Biochemist: A lone tyrosine stands out as the only aromatic residue at this site on an Enterobacteriaceae pentapeptide repeat-containing protein. We start from a 77-residue minibinder.

Target: MARNKKSKNAFSYNNRDVASRNFINKNFNKTHSYHSNFFQSKFTNTSFIGASLKWCNFTGSLFQSSLLRGVLFRGGSLRHVVFKECIINACDLDRCKTEGLMIDKCYIVREGANKSLI

Starting binder: QNYYSIFVDIEDTDDPLDMIKQPYKAVIKMLKEGKNPYGISEKELKEAIKTLKKLLRNFGEQDGELEEVLKLIKEDE

Folding the sequences together gives this model.
């Protein structure tokens, strides 16, 4: 099976419609994906260390059992997003829409000198 | 709104397993030494350990290092 519109890295999309996708066991560390639509997508057992996901639409998405360190969500939508059983550290939610954002059984890890809150 | 803040000095890393191992070891130390600087109950620390073990197993299997992860987990029992 040849690769579909999903690139070598699931988050290497810019200005793409990637709604309703189920990403399992992915490593998207340091991925850059801007202005992309991940509406109602599910991310399970997936790593996002250092990922830049600015201006992306994650409305209604679920992040489950995933690692989010230094993720830049800036300017995007986290409306009705659920983070469940995730490790979250130093993520940037500046200018994000966050209505209905839920965090369930997540562990927010803070570095000593530079702290960020979700 | 059910989350836990665990203040851990961690080294910068691109390795998913290392990202989990650092807070895991810190929580184990908190439980064993009885120090609770963040006001986290013993029950919550034990739940955190359970979740962190699940993450270690999942990412260990994904990275081909499950035996190493299981050895680490067993050492704390």
């Amino acid at each position: 099976m040849a690769r579909n519109k999903k690139s070598k890295n699931a988050f290497s999309y810019n200005n793409r419609d990637v709604a309703s996708r189920n990403f399992i066991n992915k490593n998207f560390n340091k991925t850059h994906s801007y202005h992309s639509n991940f509406f109602q997508s599910k991310f399970t057992n997936t790593s996002f260390i250092g990922a830049s996901l600015k201006w992306c639409n994650f409305t209604g998405s679920l992040f489950q059992s995933s690692l989010l360190r230094g993720v830049l969500f800036r300017g995007g939508s986290l409306r009705h997003v659920v983070f469940k059983e995730c490790i979250i550290n130093a993520c940037d939610l500046d200018r994000c829409k966050t209505e209905g954002l839920m965090i369930d059984k997540c562990y927010i890890v803070r570095e000593g000198a530079n702290k960020s809150l979700i | 709104q059910n989350y836990y803040s665990i203040f851990v000095d961690i080294e910068d890393t691109d390795d998913p397993l290392d990202m989990i191992k650092q807070p895991y070891k810190a929580v184990i130390k908190m439980l064993k030494e009885g120090k609770n600087p963040y006001g986290i109950s013993e029950k919550e620390l034990k739940e955190a350990i359970k979740t962190l073990k699940k993450l270690l197993r999942n990412f260990g299997e994904q990275d081909g290092e499950l035996e190493e992860v299981l050895k680490l987990i067993k050492e704390d029992e």

How do they meet?

Structural biologist: That tyrosine, Y107, lies in a target strand that pairs with the binder's N-terminal segment. The binder's two helices cover the target's I49, L67 and I87. Every structure and outcome here is computed, a model's judgment of the interface rather than a measurement. Each candidate is compared with the reference, the best design so far.

Biochemist: What about the binder substitutions Y3T, F7Q and N58H?

Structural biologist: Together they are predicted to be damaging. In the reference, Y3 lies against the target's I103, C106 and I108, F7 against its R110, and N58 against its N45. The candidate cannot be placed reliably. Losing aromatic surface may matter, but no substitution is isolated.

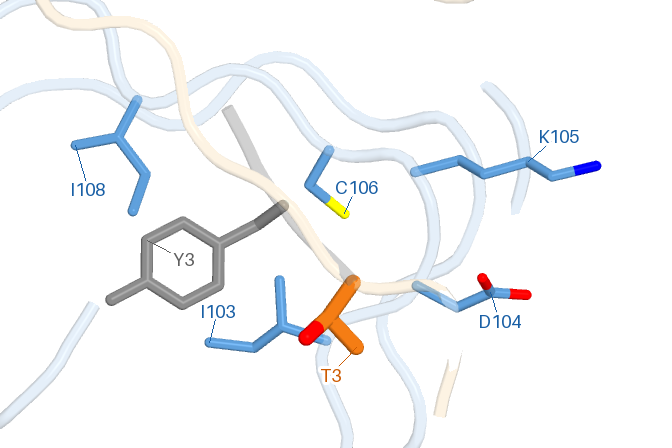
Y3T near the target's I103, C106 and I108, with the old side chain gray, the new one orange and target residues blue. Only one of the repeated predictions is pictured each time, with dashes for its possible hydrogen bonds; the text goes by what most predictions agree on, which may be fewer bonds.

Biochemist: And P23A?

Structural biologist: The prediction is damaging. P23, in the first helix, rests against the target's V109, and with alanine the docking becomes uncertain. The proline ring may supply a snug nonpolar fit or help shape the helix.

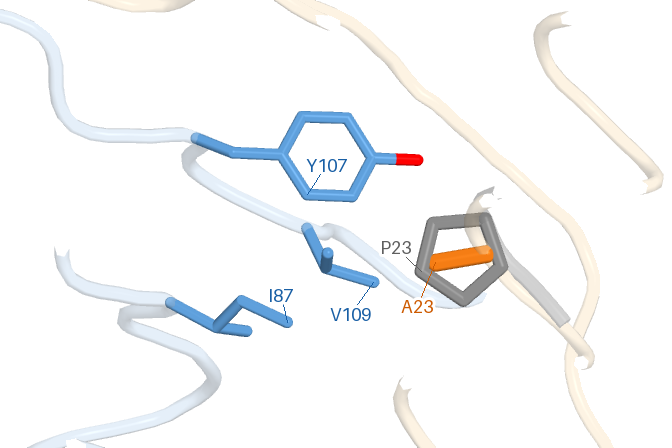
P23A with the target's I87, Y107 and V109.

Biochemist: How do N2Q, V8Q and D9E fare?

Structural biologist: They are predicted to be tolerated, without gain. Q2 keeps the backbone hydrogen bonds to the target's I103 and K105, while strand positions 8 and 9 only graze the target before and after. The reference stands.

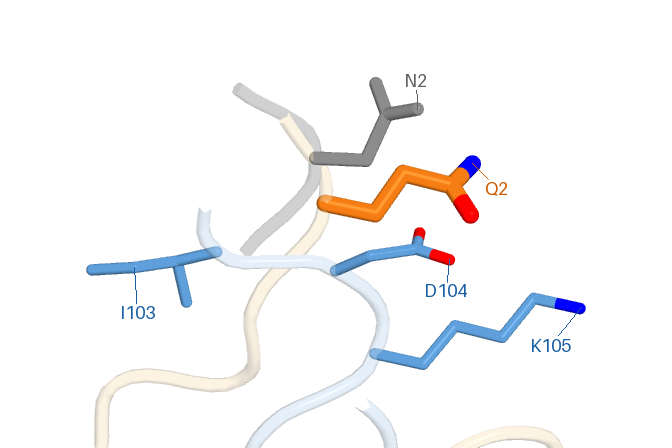
N2Q with the target's I103, D104 and K105.

Biochemist: What does T51N do?

Structural biologist: Its predicted effect is neutral, so it is not adopted. In the second helix, asparagine takes over threonine's hydrogen bond to the target's Y107, as another small polar residue can, but loses contact with E85.

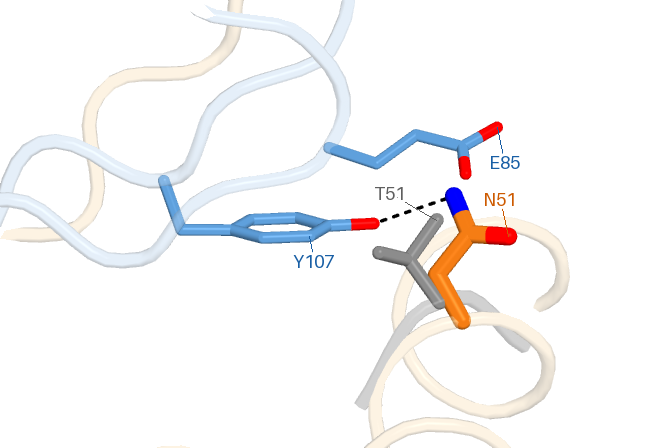
T51N with the target's E85 and Y107.

Biochemist: And N2Q alone?

Structural biologist: It is predicted to be tolerated, leaving the reference unchanged. This time the backbone bonds to the target's I103 and K105 fade to a glancing contact, suggesting that this end of the loop contributes little.

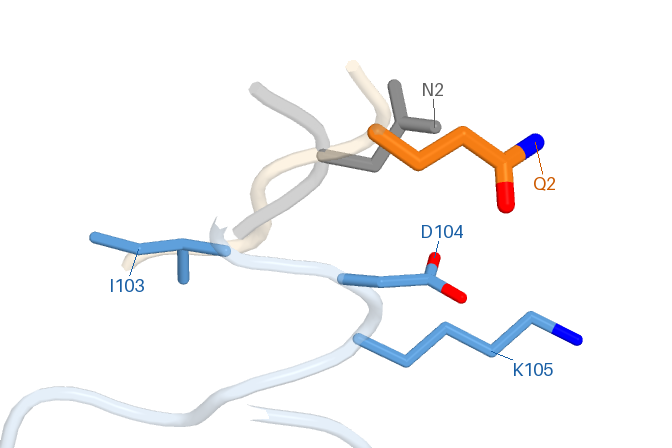
N2Q beside the target's I103, D104 and K105.

Biochemist: What about Y4K?

Structural biologist: That too is predicted to be tolerated, and is not kept. Backbone bonds to the target's C106 and I108 disappear, but lysine still lies against Y107, where its long aliphatic stem may stand in for the ring.

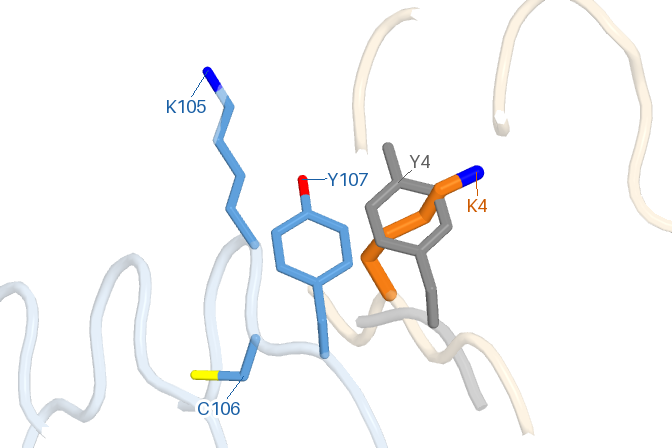
Y4K with the target's K105, C106 and Y107.

Biochemist: Next, S5I, K54H and F59G?

Structural biologist: The combination is predicted to be severely damaging, with no dependable binding arrangement. S5 makes little contact, but K54 forms a salt bridge with the target's E85, and F59 covers its N45, T46 and L67. Histidine is shorter than lysine and mostly uncharged, while glycine removes the ring and may loosen the helix. Either could contribute.

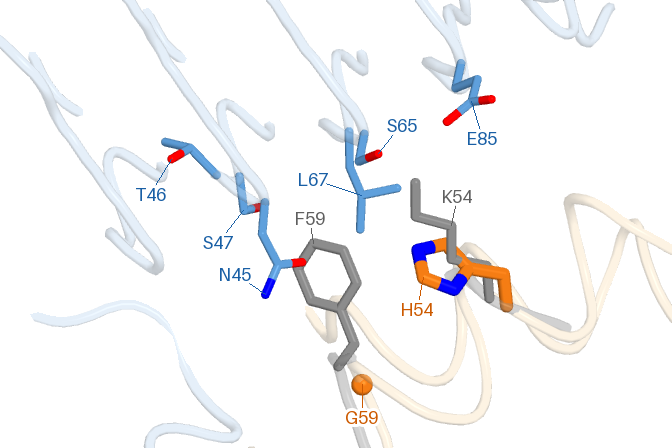
F59G and K54H with the target's N45, T46, L67 and E85.

Biochemist: How about N2G, S5N and L55M?

Structural biologist: These are predicted to be strongly advantageous and become the reference. Where serine only brushed the target, N5 hydrogen-bonds to the backbone of I103, K105 and C106. An amide suits exposed backbone because it can both donate and accept. The binder's loop resettles, with Y4 leaving the target's Y107 for D104 and K105. G2 gives up the backbone bonds of N2, and M55 keeps leucine's contacts with the target's S65 and I87. N5 is a plausible cause, but it is not isolated.

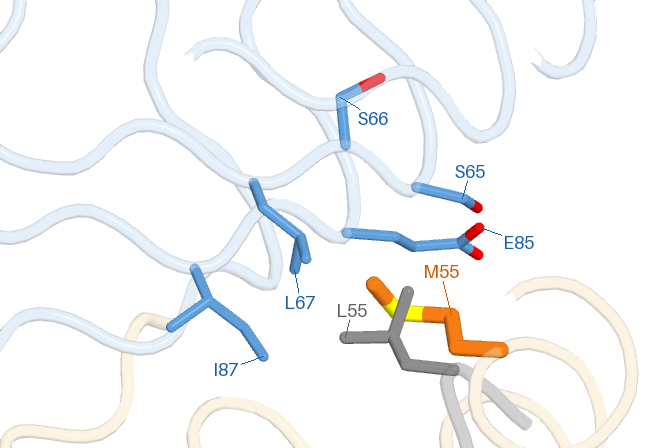
L55M with the target's S65, L67 and I87.

Biochemist: On that reference, F7H?

Structural biologist: It is predicted to be damaging. F7 now lies against the target's I108 and I118. Histidine keeps I108 and hydrogen-bonds to R110, but I118 is lost, along with the salt bridge from the binder's D9 to R110. A hydrophobic ring seems better suited to those isoleucines.

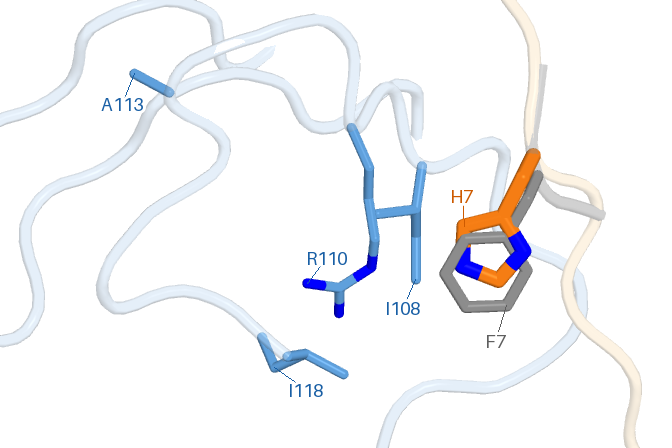
F7H with the target's I108, R110 and I118.

Biochemist: And Y4A?

Structural biologist: A strongly damaging effect is predicted. Y4 lies along the target's K105 and uses its backbone to bond with D104 and K105. Alanine makes only faint contact, and N5 loses its hold on the target's I103. In this arrangement, tyrosine may brace the whole loop.

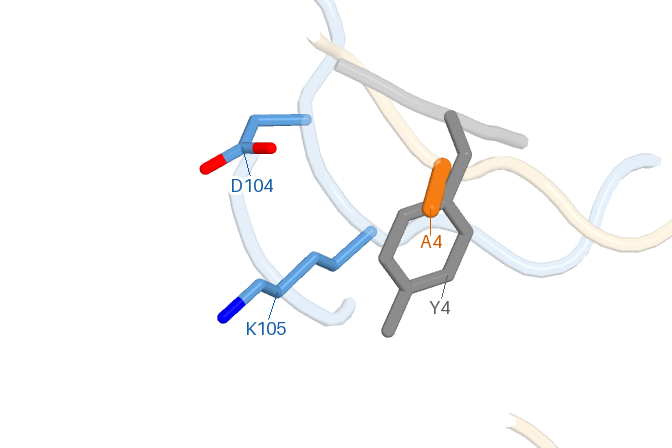
Y4A with the target's D104 and K105.

Biochemist: What of N5K, M19D and M55H?

Structural biologist: They are predicted to be severely damaging, and the model cannot settle on a complex. The amide of N5 is gone. M19, which spans the target's I49, L67, R69 and I87, becomes charged, and M55, against its I87, becomes more polar. Burying such groups is usually costly, even with an arginine nearby, though the blame cannot be divided.

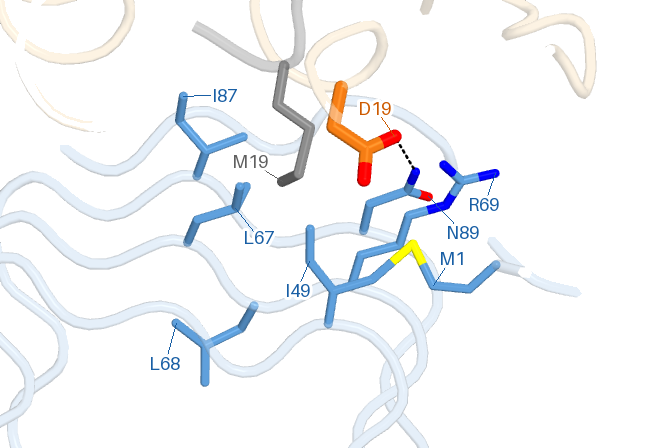
M19D with the target's I49, L67, R69 and I87.

Biochemist: Then G2Q, N5F and P16M?

Structural biologist: This candidate is predicted to be strongly damaging. Q2 gains a backbone bond to the target's I103, and M16 trades proline's contact with I49 for the target's S47 and L67. F5 touches I108, but its ring cannot replace asparagine's hydrogen bonds, which may be the main cost.

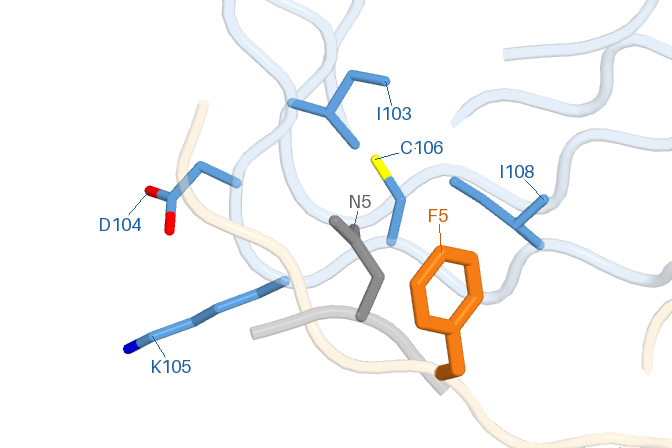
N5F with the target's I103, K105, C106 and I108.

Biochemist: What does Y4F do?

Structural biologist: It is predicted to be strongly damaging. Phenylalanine keeps the contact and backbone pairing with the target's K105, losing the bond to D104. Only a hydroxyl is removed, yet that lost bond comes from the binder's backbone, so the contacts do not fully explain the size of the effect.

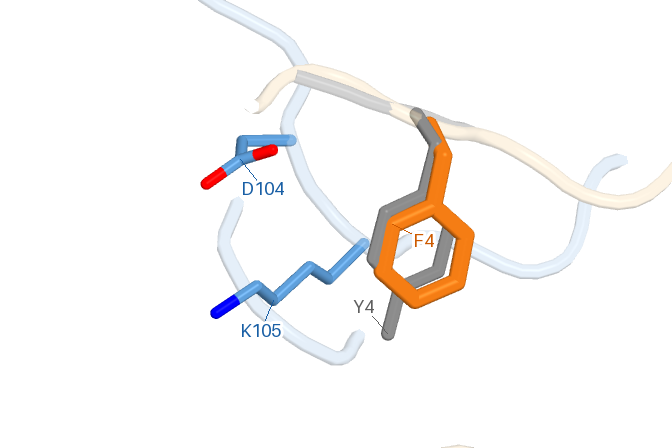
Y4F with the target's D104 and K105.

Biochemist: And Y4F with F7D and M19L?

Structural biologist: Again the prediction is strongly damaging. F4 drifts from the target's K105, and N5 loses its bonds to I103 and K105. D7 swaps hydrophobic contacts for a salt bridge with R110, while L19 keeps methionine's partners. Y4F alone is already costly, so this says little about the others.

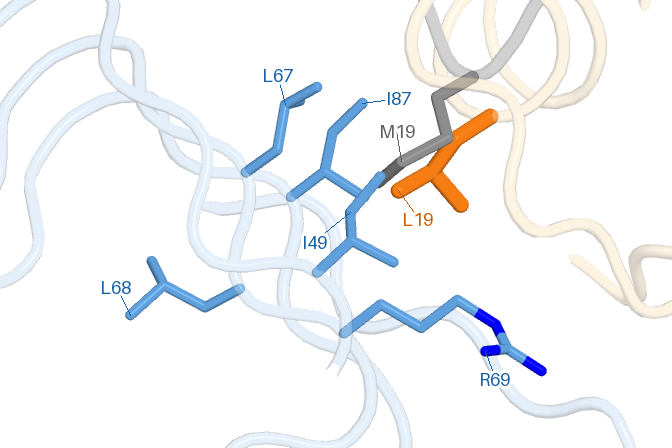
M19L with the target's I49, L67, R69 and I87.

Biochemist: What about T51N on the current reference?

Structural biologist: Here it is predicted to be advantageous and is carried forward. Both side chains touch the target's E85, but now the binder's E47 reaches K105, and its A48 meets Y107 with a backbone hydrogen bond. The helix may seat better, although those A48 contacts also appear in damaging candidates. Its earlier neutrality suggests that context matters.

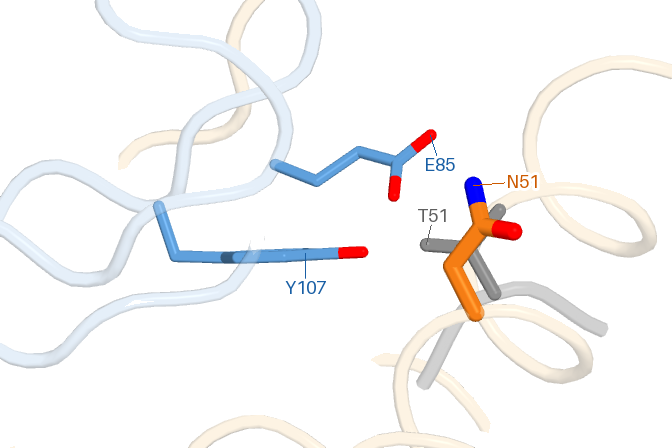
T51N beside the target's E85 and Y107.

Biochemist: And I20V?

Structural biologist: It is predicted to be tolerated, with no reason to adopt it. Valine, shorter but still branched and nonpolar, reaches the target's L67 and I87 as isoleucine does. The binder's D12 loses its salt bridge with R69 at no apparent cost.

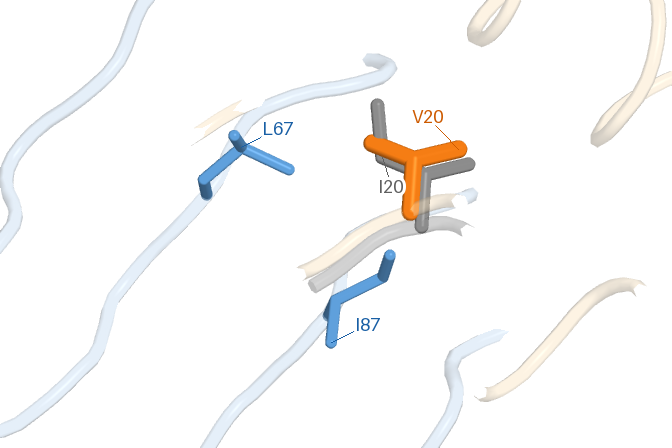
I20V with the target's L67 and I87.

Biochemist: How do Y3H, D12E and M19L compare?

Structural biologist: Predicted to be advantageous, they form the new reference. H3 keeps tyrosine's contacts with the target's M102 and D104 and adds a hydrogen bond to D104. E12 gives up the R69 salt bridge and lies against E111, while L19 retains I49 and R69 but leaves L67 and I87. The binder's I10 gains backbone bonds to R110 and G112. That longer strand pairing may explain the gain, though no single substitution can be credited.

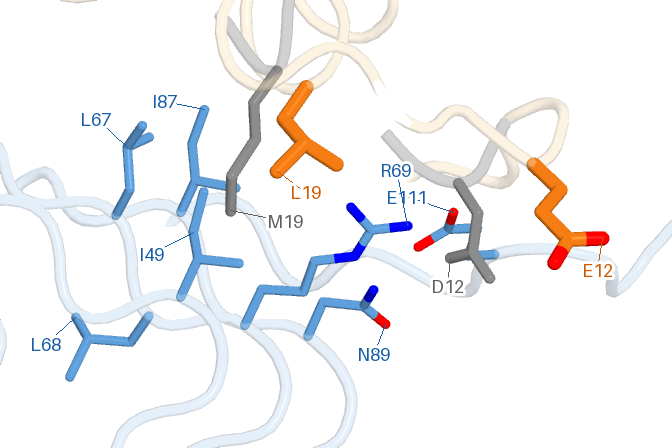
M19L and D12E with the target's I49, R69 and E111.

Biochemist: What about V8I, I20V and N36S?

Structural biologist: The set is predicted to be tolerated, and the reference stays. I8 preserves backbone pairing with the target's I108 and R110, and its extra carbon reaches Y107. V20 keeps the same partners, and loop position 36 makes no lasting target contact either way.

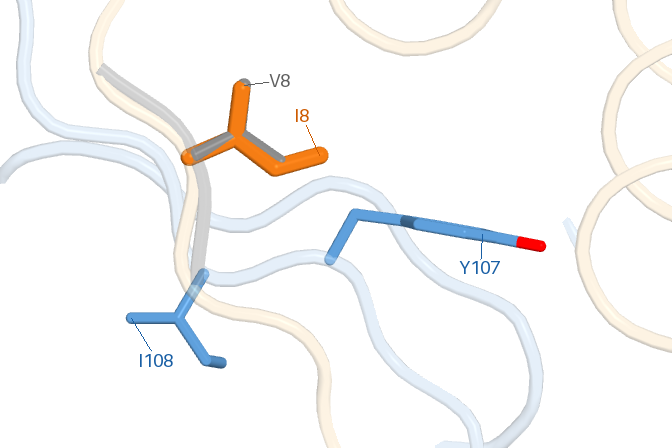
V8I with the target's Y107 and I108.

Biochemist: And V8I with I10L and A48G?

Structural biologist: That combination is predicted to be damaging. I8 behaves as before, pointing suspicion at the other two. L10 still touches the target's V109 and E111 but loses the backbone bond to G112, and leucine favors strands less than isoleucine does. G48 loses the hydrogen bond to Y107 and most of the contact.

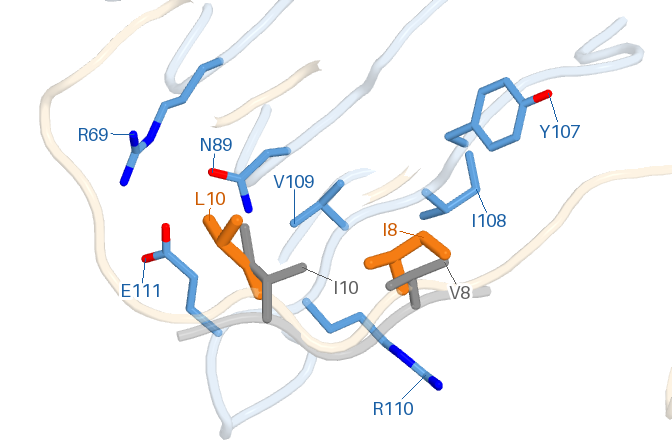
I10L and V8I with the target's Y107, V109, R110 and E111.

Biochemist: Which design comes out best overall?

Structural biologist: The one carrying N2G, Y3H, S5N, D12E, M19L, T51N and L55M. Its interface is confidently modelled, and it is predicted to be strongly advantageous relative to the start.

Final binder: QGHYNIFVDIEETDDPLDLIKQPYKAVIKMLKEGKNPYGISEKELKEAIKNLKKMLRNFGEQDGELEEVLKLIKEDE

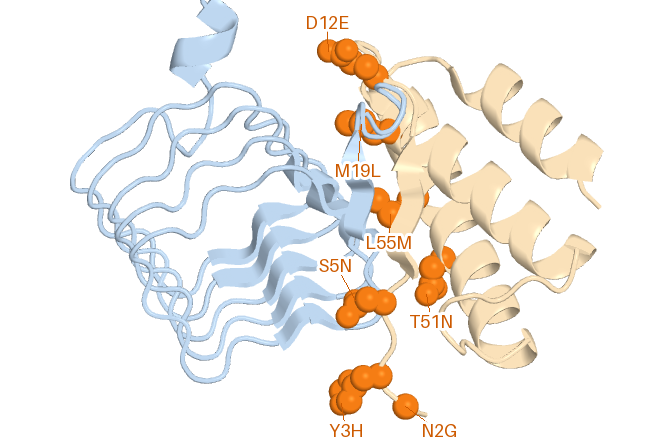
The final complex, with the target pale blue, the binder pale orange and side chains that differ from the start as orange spheres.

Biochemist: So what does this target want?

Structural biologist: The predictions favor a binder strand paired with the target from C106 to G112, with β-branched residues at 6, 8 and 10 and a hydrophobic ring at 7 against I108. In the preceding loop they favor an amide at 5 for the target's exposed backbone, together with tyrosine at 4 along K105, where even phenylalanine falls short.

On the binder's helices, they favor nonpolar side chains at 19, 20, 55 and 59 over the target's I49, L67 and I87, proline at 23, alanine at 48 beside Y107, and asparagine at 51 near E85. Position 2 looks permissive, and either valine or isoleucine serves at 8 and 20. Avoid polar replacements at 7 and, more tentatively since these come only in combinations, bulky residues at 5, charged or polar ones at 19 and 55, and glycine at 48 or 59.